Substitutions in a minibinder against a helix-turn-helix protein

The target was a bacterial helix-turn-helix type 11 domain-containing protein.

Target sequence: MQIQREENRKLHGTKEMTKEMTKEMNSAIKMLMKENPMISASEIAKILSVSAESVRYRIKIMKRAGEIQRKGSTKKGRWEIMT

Starting binder sequence: SEEEAILKALFNIKEAIYKALYRLDTALENYEKALKEAEKAKSPKEAEKALKKFKKDTEKILKNFAKDIESILKKLIKALQ

This is the structural model for those sequences.
Amino acid sequence: MQIQREENRKLHGTKEMTKEMTKEMNSAIKMLMKENPMISASEIAKILSVSAESVRYRIKIMKRAGEIQRKGSTKKGRWEIMT
Amino acid sequence: SEEEAILKALFNIKEAIYKALYRLDTALENYEKALKEAEKAKSPKEAEKALKKFKKDTEKILKNFAKDIESILKKLIKALQ
């Protein structure tokens, strides 16, 4: 009884989080960068089922706003989430 | 459902806008770089060439954006039938 209620609550919470991530593309991008700091825009685009160019633009805007930055060399850089 | 079709169309329109904005930003950056090199070289002809390329690039980007929007709206109309 309690275990079944807990599993149903977790499943509902997961669906709500997935909807929220779909509505807030920037938050989804940051989450993927936290999980894999060396992730590319192309890999993000594949995971989120959007164009790589859309991801690159959002990354550009977030960098301008100081929300993320890329540390290290061009080839070995990694993402850092500032906000 | 009709609601799902509308939300999908809005999502895709937003993604098309971001793609076009990225391409426009890139075209502007390329123009500014080419213009700076033309000014360094003191070449009005190279500056004119840079402007022509920028106009061509932006026309292509906007044409492709319009095609993307048309495709999205056609899919929406079909889904609402």

All structures and binding effects here were predicted from modelled interfaces, and none was measured.

Once Y18F/D25S was made in the starting binder, the predicted interaction with the target was severely undermined. In the binder's first helix, Y18 had rested against target S54, Y57 and R58, and D25 had formed a salt bridge with target R64. The mutant lacked both the hydroxyl and the charge, but it could not be placed reliably, so neither loss could be singled out.

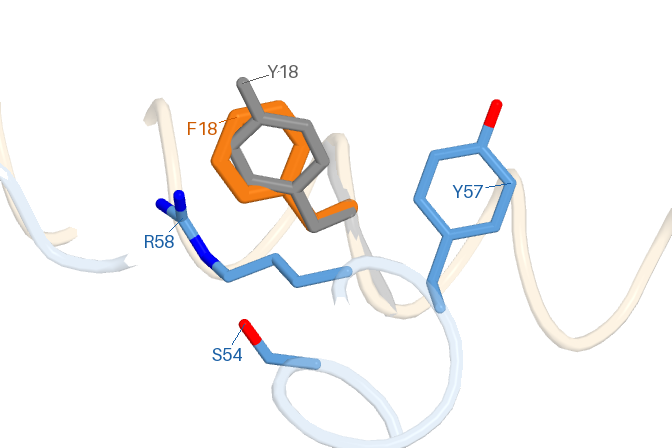
Y18F overlaid on the earlier pose near target S54, Y57 and R58, with the old side chain gray, the new one orange and target residues blue. The close-ups each come from a single predicted structure, whose polar contacts are dashed; the description keeps to bonds found in a majority of the models.

The predicted affinity of Y18F/Y22W fell far below that of the starting binder. Binder Y22 had lain against target E53, R56 and Y57, one helical turn from Y18. Both positions stayed aromatic, yet no dependable binding arrangement emerged to explain the drop.

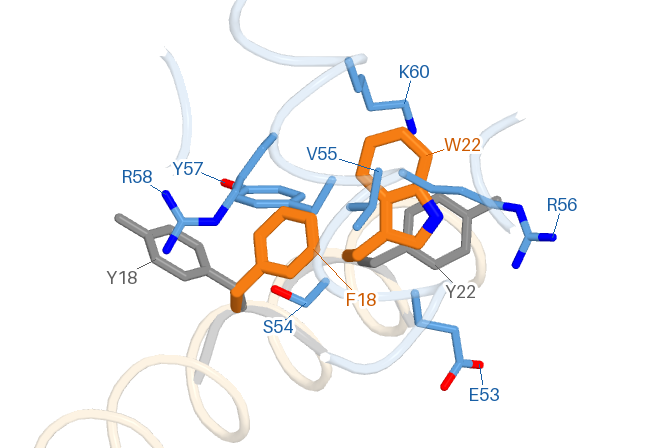
Y18F/Y22W overlaid on the earlier pose, near target E53, S54, R56, Y57 and R58.

Scoring placed E15D/E29D above the starting binder in predicted binding, and it became the best design so far. Binder E15 had touched target V50, hydrogen-bonded to S54 and formed a salt bridge with R58. In a shifted pose, the shorter D15 gave up R58, kept the other contacts and added hydrogen bonds to the side chain and backbone of S51 in the target's loop. Binder D29 kept the salt bridge E29 had made with target K60. The better fit to the loop may have driven the gain, though the substitutions were not separated.

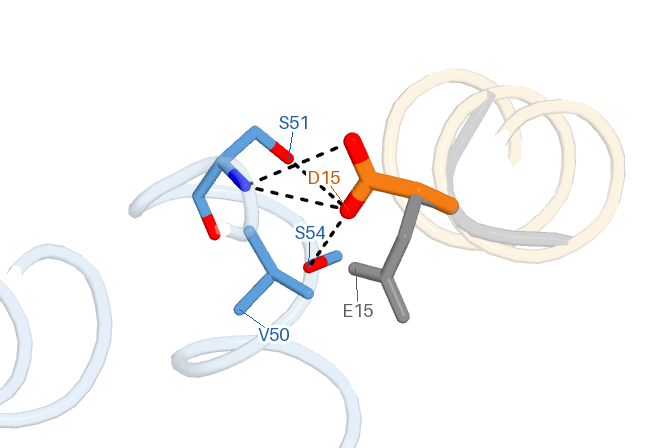
E15D beside target V50, S51 and S54, with the old binder overlaid on the new pose.

The target was predicted to associate far less readily with the D25S mutant than with the best design so far. Binder D25, by now paired with target K60, had its salt bridge replaced by a hydrogen bond from serine. A neutral hydroxyl attracts lysine less than a carboxylate does, which may have mattered in this version of the binder.

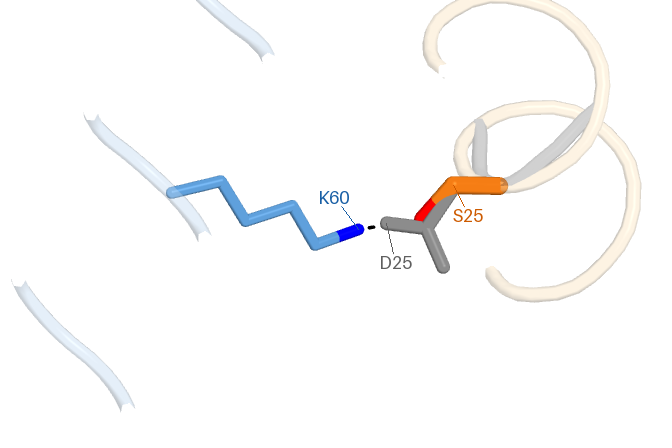
D25S beside target K60, with the old binder overlaid on the new pose.

For the Y22N mutant, predicted binding was weaker than for the best design so far. The binder adopted another pose, in which N22 hydrogen-bonded to target R58 and the S54 backbone and touched Y57 and I61. The tyrosine's contacts with target E53 and R56 were gone, suggesting that a broad ring held this stretch of target helix better than a small amide.

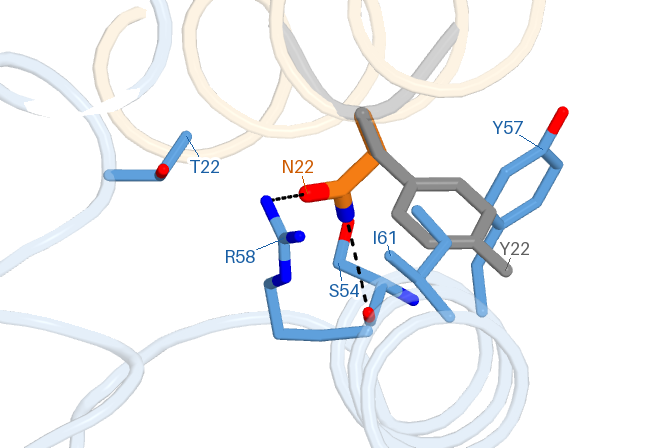
Y22N near target S54, Y57, R58 and I61, with the old binder overlaid on the new pose.

The binder bearing K14T/Y18F/Y22W outperformed the best design so far in predicted binding and replaced it. Binder K14 had hydrogen-bonded to target T22 and the T18 backbone, but held its positive charge near target R58. T14 only grazed R58, presumably relieving that repulsion. F18 kept the tyrosine's partners, and the larger W22 added target K60 to its contacts, while binder D29 lost its salt bridge to that lysine. The same aromatic pair had fared badly in the starting binder, so its value apparently depended on K14T, the earlier aspartates, or both.

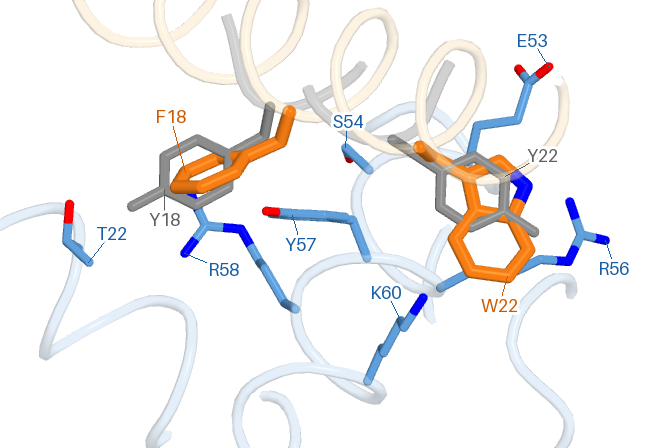
Y18F/Y22W against target E53, S54, R56, Y57, R58 and K60.

Once L10Y/L21V/W22Y was made, the modelled interaction was much weaker than in the best design so far. Where binder L10 had only brushed target M21, Y10 lay against M21 and T18 and hydrogen-bonded to the T18 backbone. The smaller V21 still met target Y57, but Y22 lost the tryptophan's reach to K60. Reduced cover over the target helix may have outweighed the new contacts.

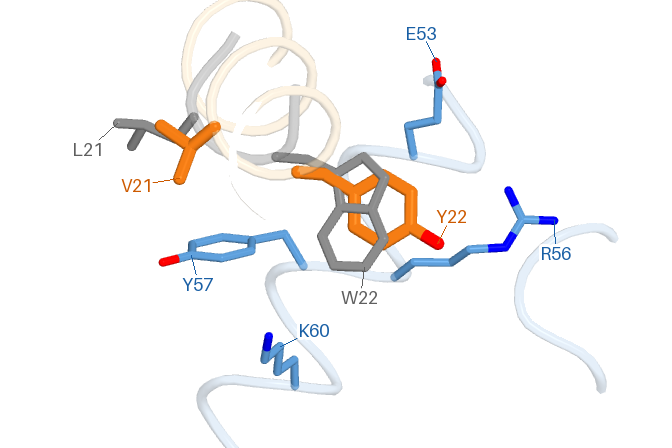
W22Y and L21V near target E53, R56, Y57 and K60.

The expected affinity of F18I/R23K was greatly diminished relative to the best design so far. Binder F18 had spanned target S54, Y57 and R58, and R23 had formed a salt bridge with target E53. Lysine kept the charge, whereas isoleucine exchanged a flat ring for a branched chain. The ring was plausibly the greater loss, but the mutant's placement was too uncertain to tell.

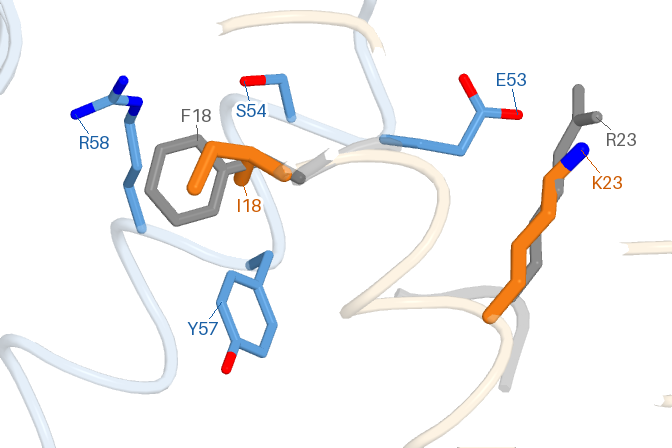
F18I/R23K near target E53, S54, Y57 and R58.

Scoring put R23Y above the best design so far in predicted binding, and it was carried forward. The tyrosine stayed against target E53, replacing the salt bridge with a hydrogen bond. Elsewhere, binder D25 gained contact with target Y57, and binder F11 lost contact with target M21. E53 evidently did not need a charged partner here, and a stiffer side chain with a hydrogen-bond donor may have suited it better.

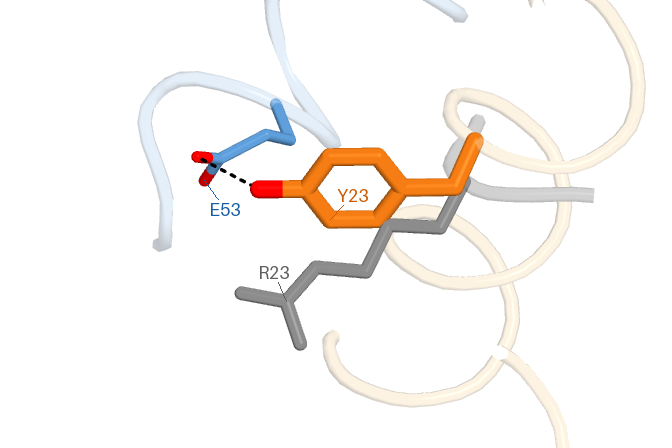
R23Y beside target E53.

The target was predicted to bind E3T/K19V/L21E much less readily than the best design so far. Binder E3 had made no lasting contact, K19 had lain along target E53, and L21 had leaned on target Y57. The mutant had no trustworthy pose. Removing a positive charge beside E53 and putting a carboxylate in a hydrophobic contact were both possible causes.

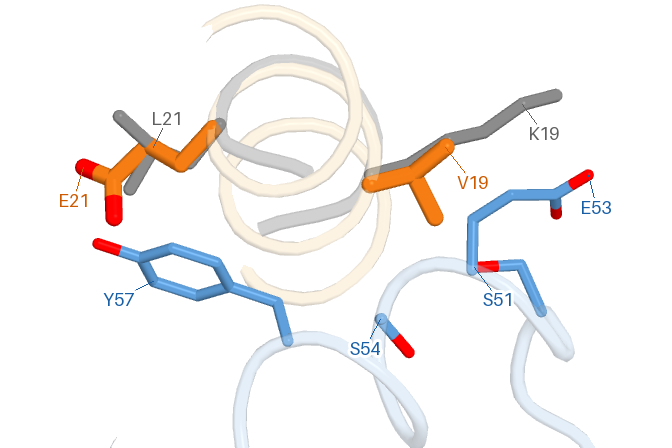
K19V and L21E overlaid on the earlier pose, near target S51, E53, S54 and Y57.

For the E3F mutant, computed binding strength shrank sharply from that of the best design so far. Neither residue at this position, near the binder's N-terminus, touched the target consistently, and binder D25 even gained a salt bridge to target R64. The contacts did not explain the loss.

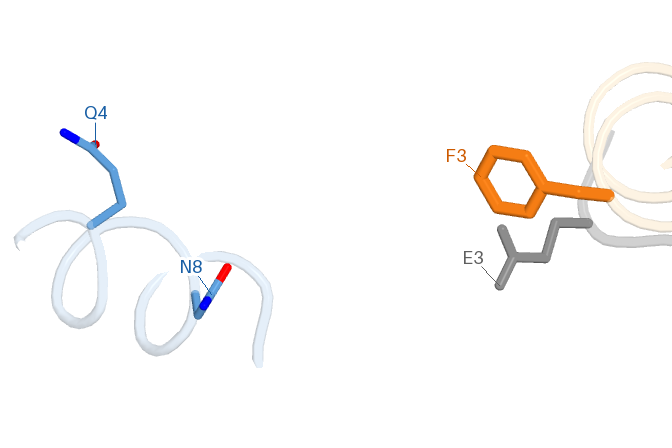
E3F with target Q4 and N8.

The binder bearing L10F/D15M was predicted to underperform the best design so far by a wide margin. Binder L10 had been marginal to the interface, but D15 had hydrogen-bonded to target S51 and S54, which methionine could not do in the same way. That loss was a likely cause, although no reliable pose was available to support it.

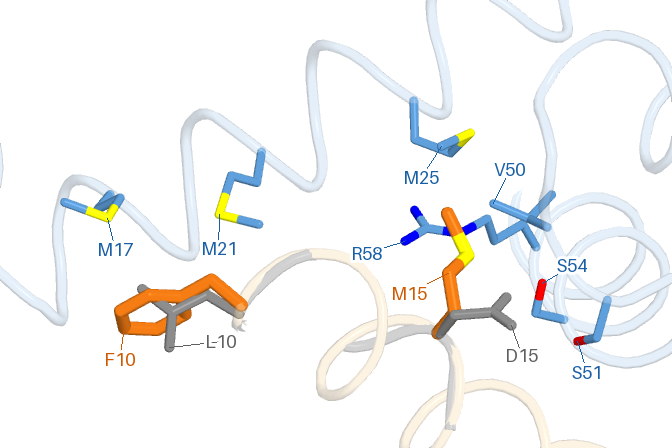
D15M/L10F overlaid on the earlier pose, near target M21, V50, S51 and S54.

Once L7W/D15E/L21F was made, the predicted interaction fell far short of the best design so far. Binder L7 had no regular target partner, and L21 had touched target Y57. Both became bulkier, while E15 held its carboxylate on a longer arm than had fitted target S51 and S54. The mutant's position on the target was uncertain, and no single cause could be assigned.

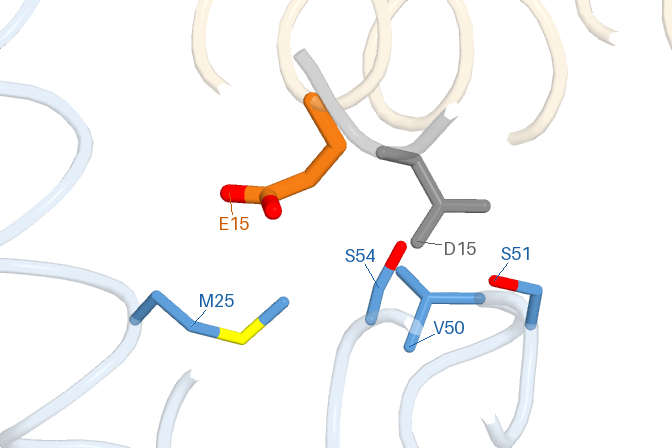
D15E near target M25, V50, S51 and S54.

The predicted affinity of L7F/F11V/K19A was far lower than that of the best design so far. Binder F11 had covered target M25 and V50, whereas V11 met only M21. A19 merely skimmed target S51, E53 and S54, and F7 made glancing contact with target M17 and M21. Binder K75 gained a hydrogen bond to the target S49 backbone, but binder D68 came near the like-charged target E53. Lost hydrophobic cover and this repulsion may both have contributed.

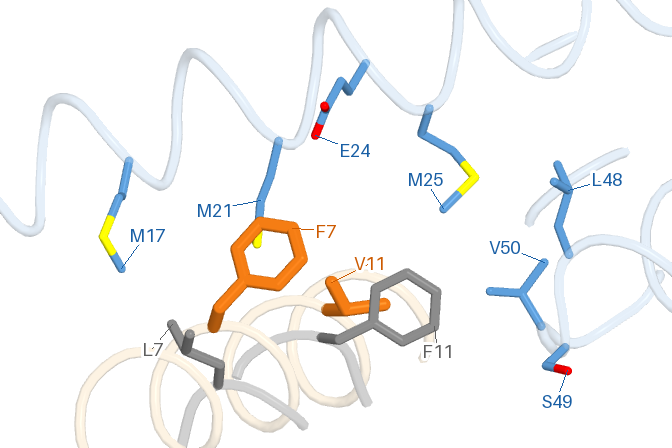
F11V and L7F near target M17, M21, M25 and V50.

Scoring placed L10M/F11L/L21M below the best design so far in predicted binding. Binder M10 sat more fully against target M21 than leucine had, and binder M21 kept the contact with target Y57. However, L11 left target M25 and V50 for M21, binder D15 lost its packing against target S51, and binder D25 lost contact with Y57. As with valine, a nonaromatic residue at position 11 seemed unable to fill the phenylalanine's place.

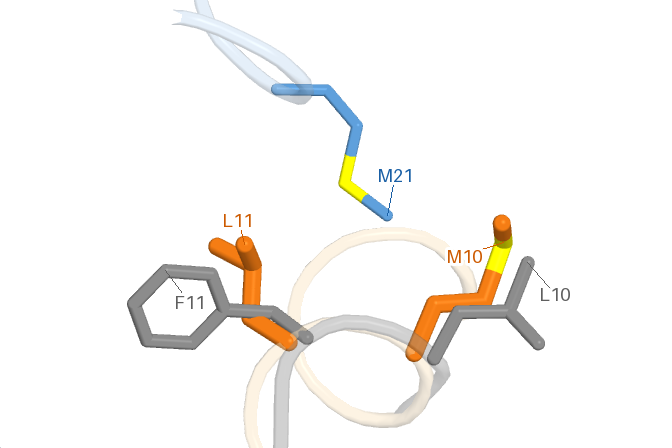
F11L and L10M beside target M21, with the old binder overlaid on the new pose.

The target was predicted to associate about as readily with L51F as with the best design so far, which was retained. This position in the binder's second helix had no persistent target contact with either side chain.

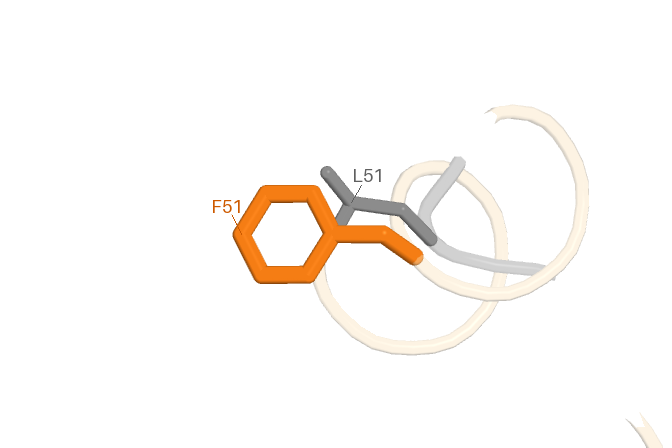
L51F, with no target residue close enough to draw.

For the I61T mutant, predicted binding dropped steeply from that of the best design so far. Neither residue at this second-helix position engaged the target, and binder D25 gained a salt bridge to target R64, so the contacts offered no explanation. A polar threonine may have disturbed the binder's own packing.

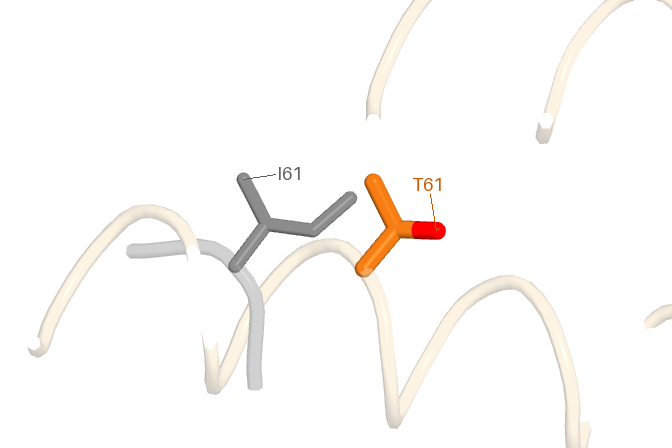
I61T, with no target residue close enough to draw.

The binder bearing D25S/K55E was predicted to perform like the best design so far and was not adopted. Binder S25 still touched target Y57 and traded the salt bridge to K60 for a hydrogen bond, while position 55 in the second helix stayed out of contact. D25S alone had been very costly earlier, so either the intervening substitutions or K55E apparently made the charge less important.

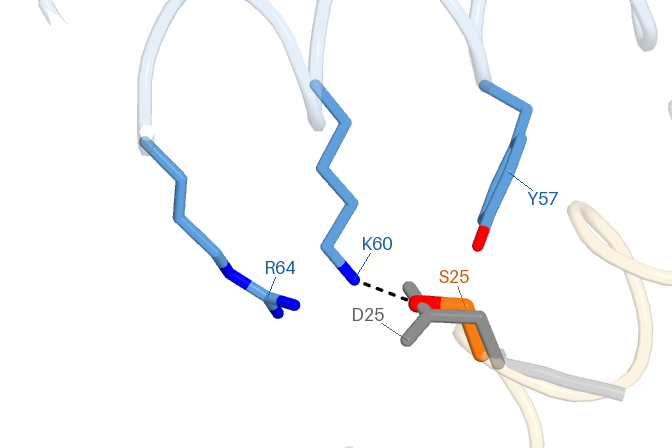
D25S near target Y57, K60 and R64.

Once S71K/I77A was made, the predicted interaction remained about as in the best design so far, which was kept. Both positions lay in the binder's second helix, without sustained target contact before or after.

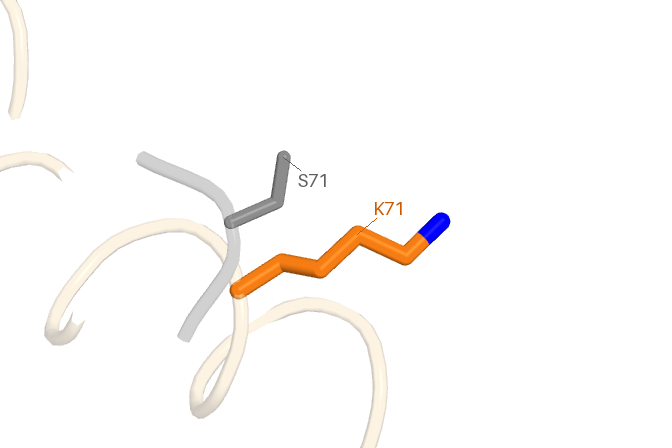
S71K, with no target residue close enough to draw.

The best design overall carried K14T/E15D/Y18F/Y22W/R23Y/E29D. It was predicted to bind far better than the starting binder, with a confidently modelled interface.

Final binder sequence: SEEEAILKALFNITDAIFKALWYLDTALDNYEKALKEAEKAKSPKEAEKALKKFKKDTEKILKNFAKDIESILKKLIKALQ

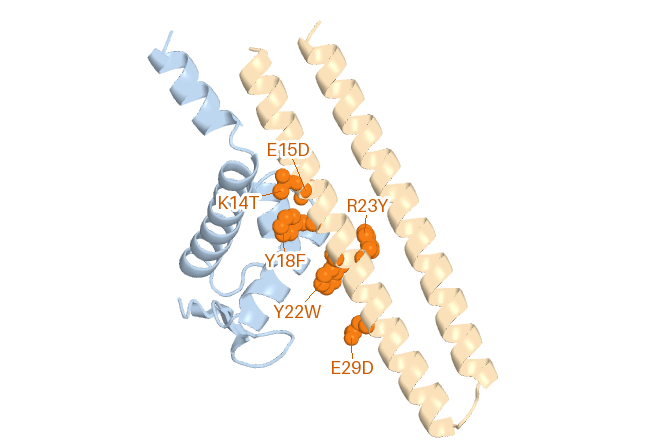
The final complex, with the target pale blue, the binder pale orange and side chains that differ from the start shown as orange spheres.

The predictions favored an interface carried by the binder's first helix, with phenylalanine at position 11 over target M25 and V50 and a short aspartate at 15 hydrogen-bonding to target S51 and S54. Along the target helix from E53 to K60, they favored aromatic F18 and W22, with hydrophobic L21 against Y57. Target E53 was best served by binder K19 and a hydrogen-bonding tyrosine at 23. Aspartate at 25 was the safer partner for target K60, though its importance varied with the rest of the sequence, and a small neutral residue at 14 avoided placing positive charge near target R58. Several of these preferences rested on combined substitutions.

The predictions disfavored mutants that removed the rings at 11, 18 or 22, lengthened residue 15, or changed L21. Lack of target contact did not guarantee that a position was free to change, since E3F and I61T each carried a large predicted cost.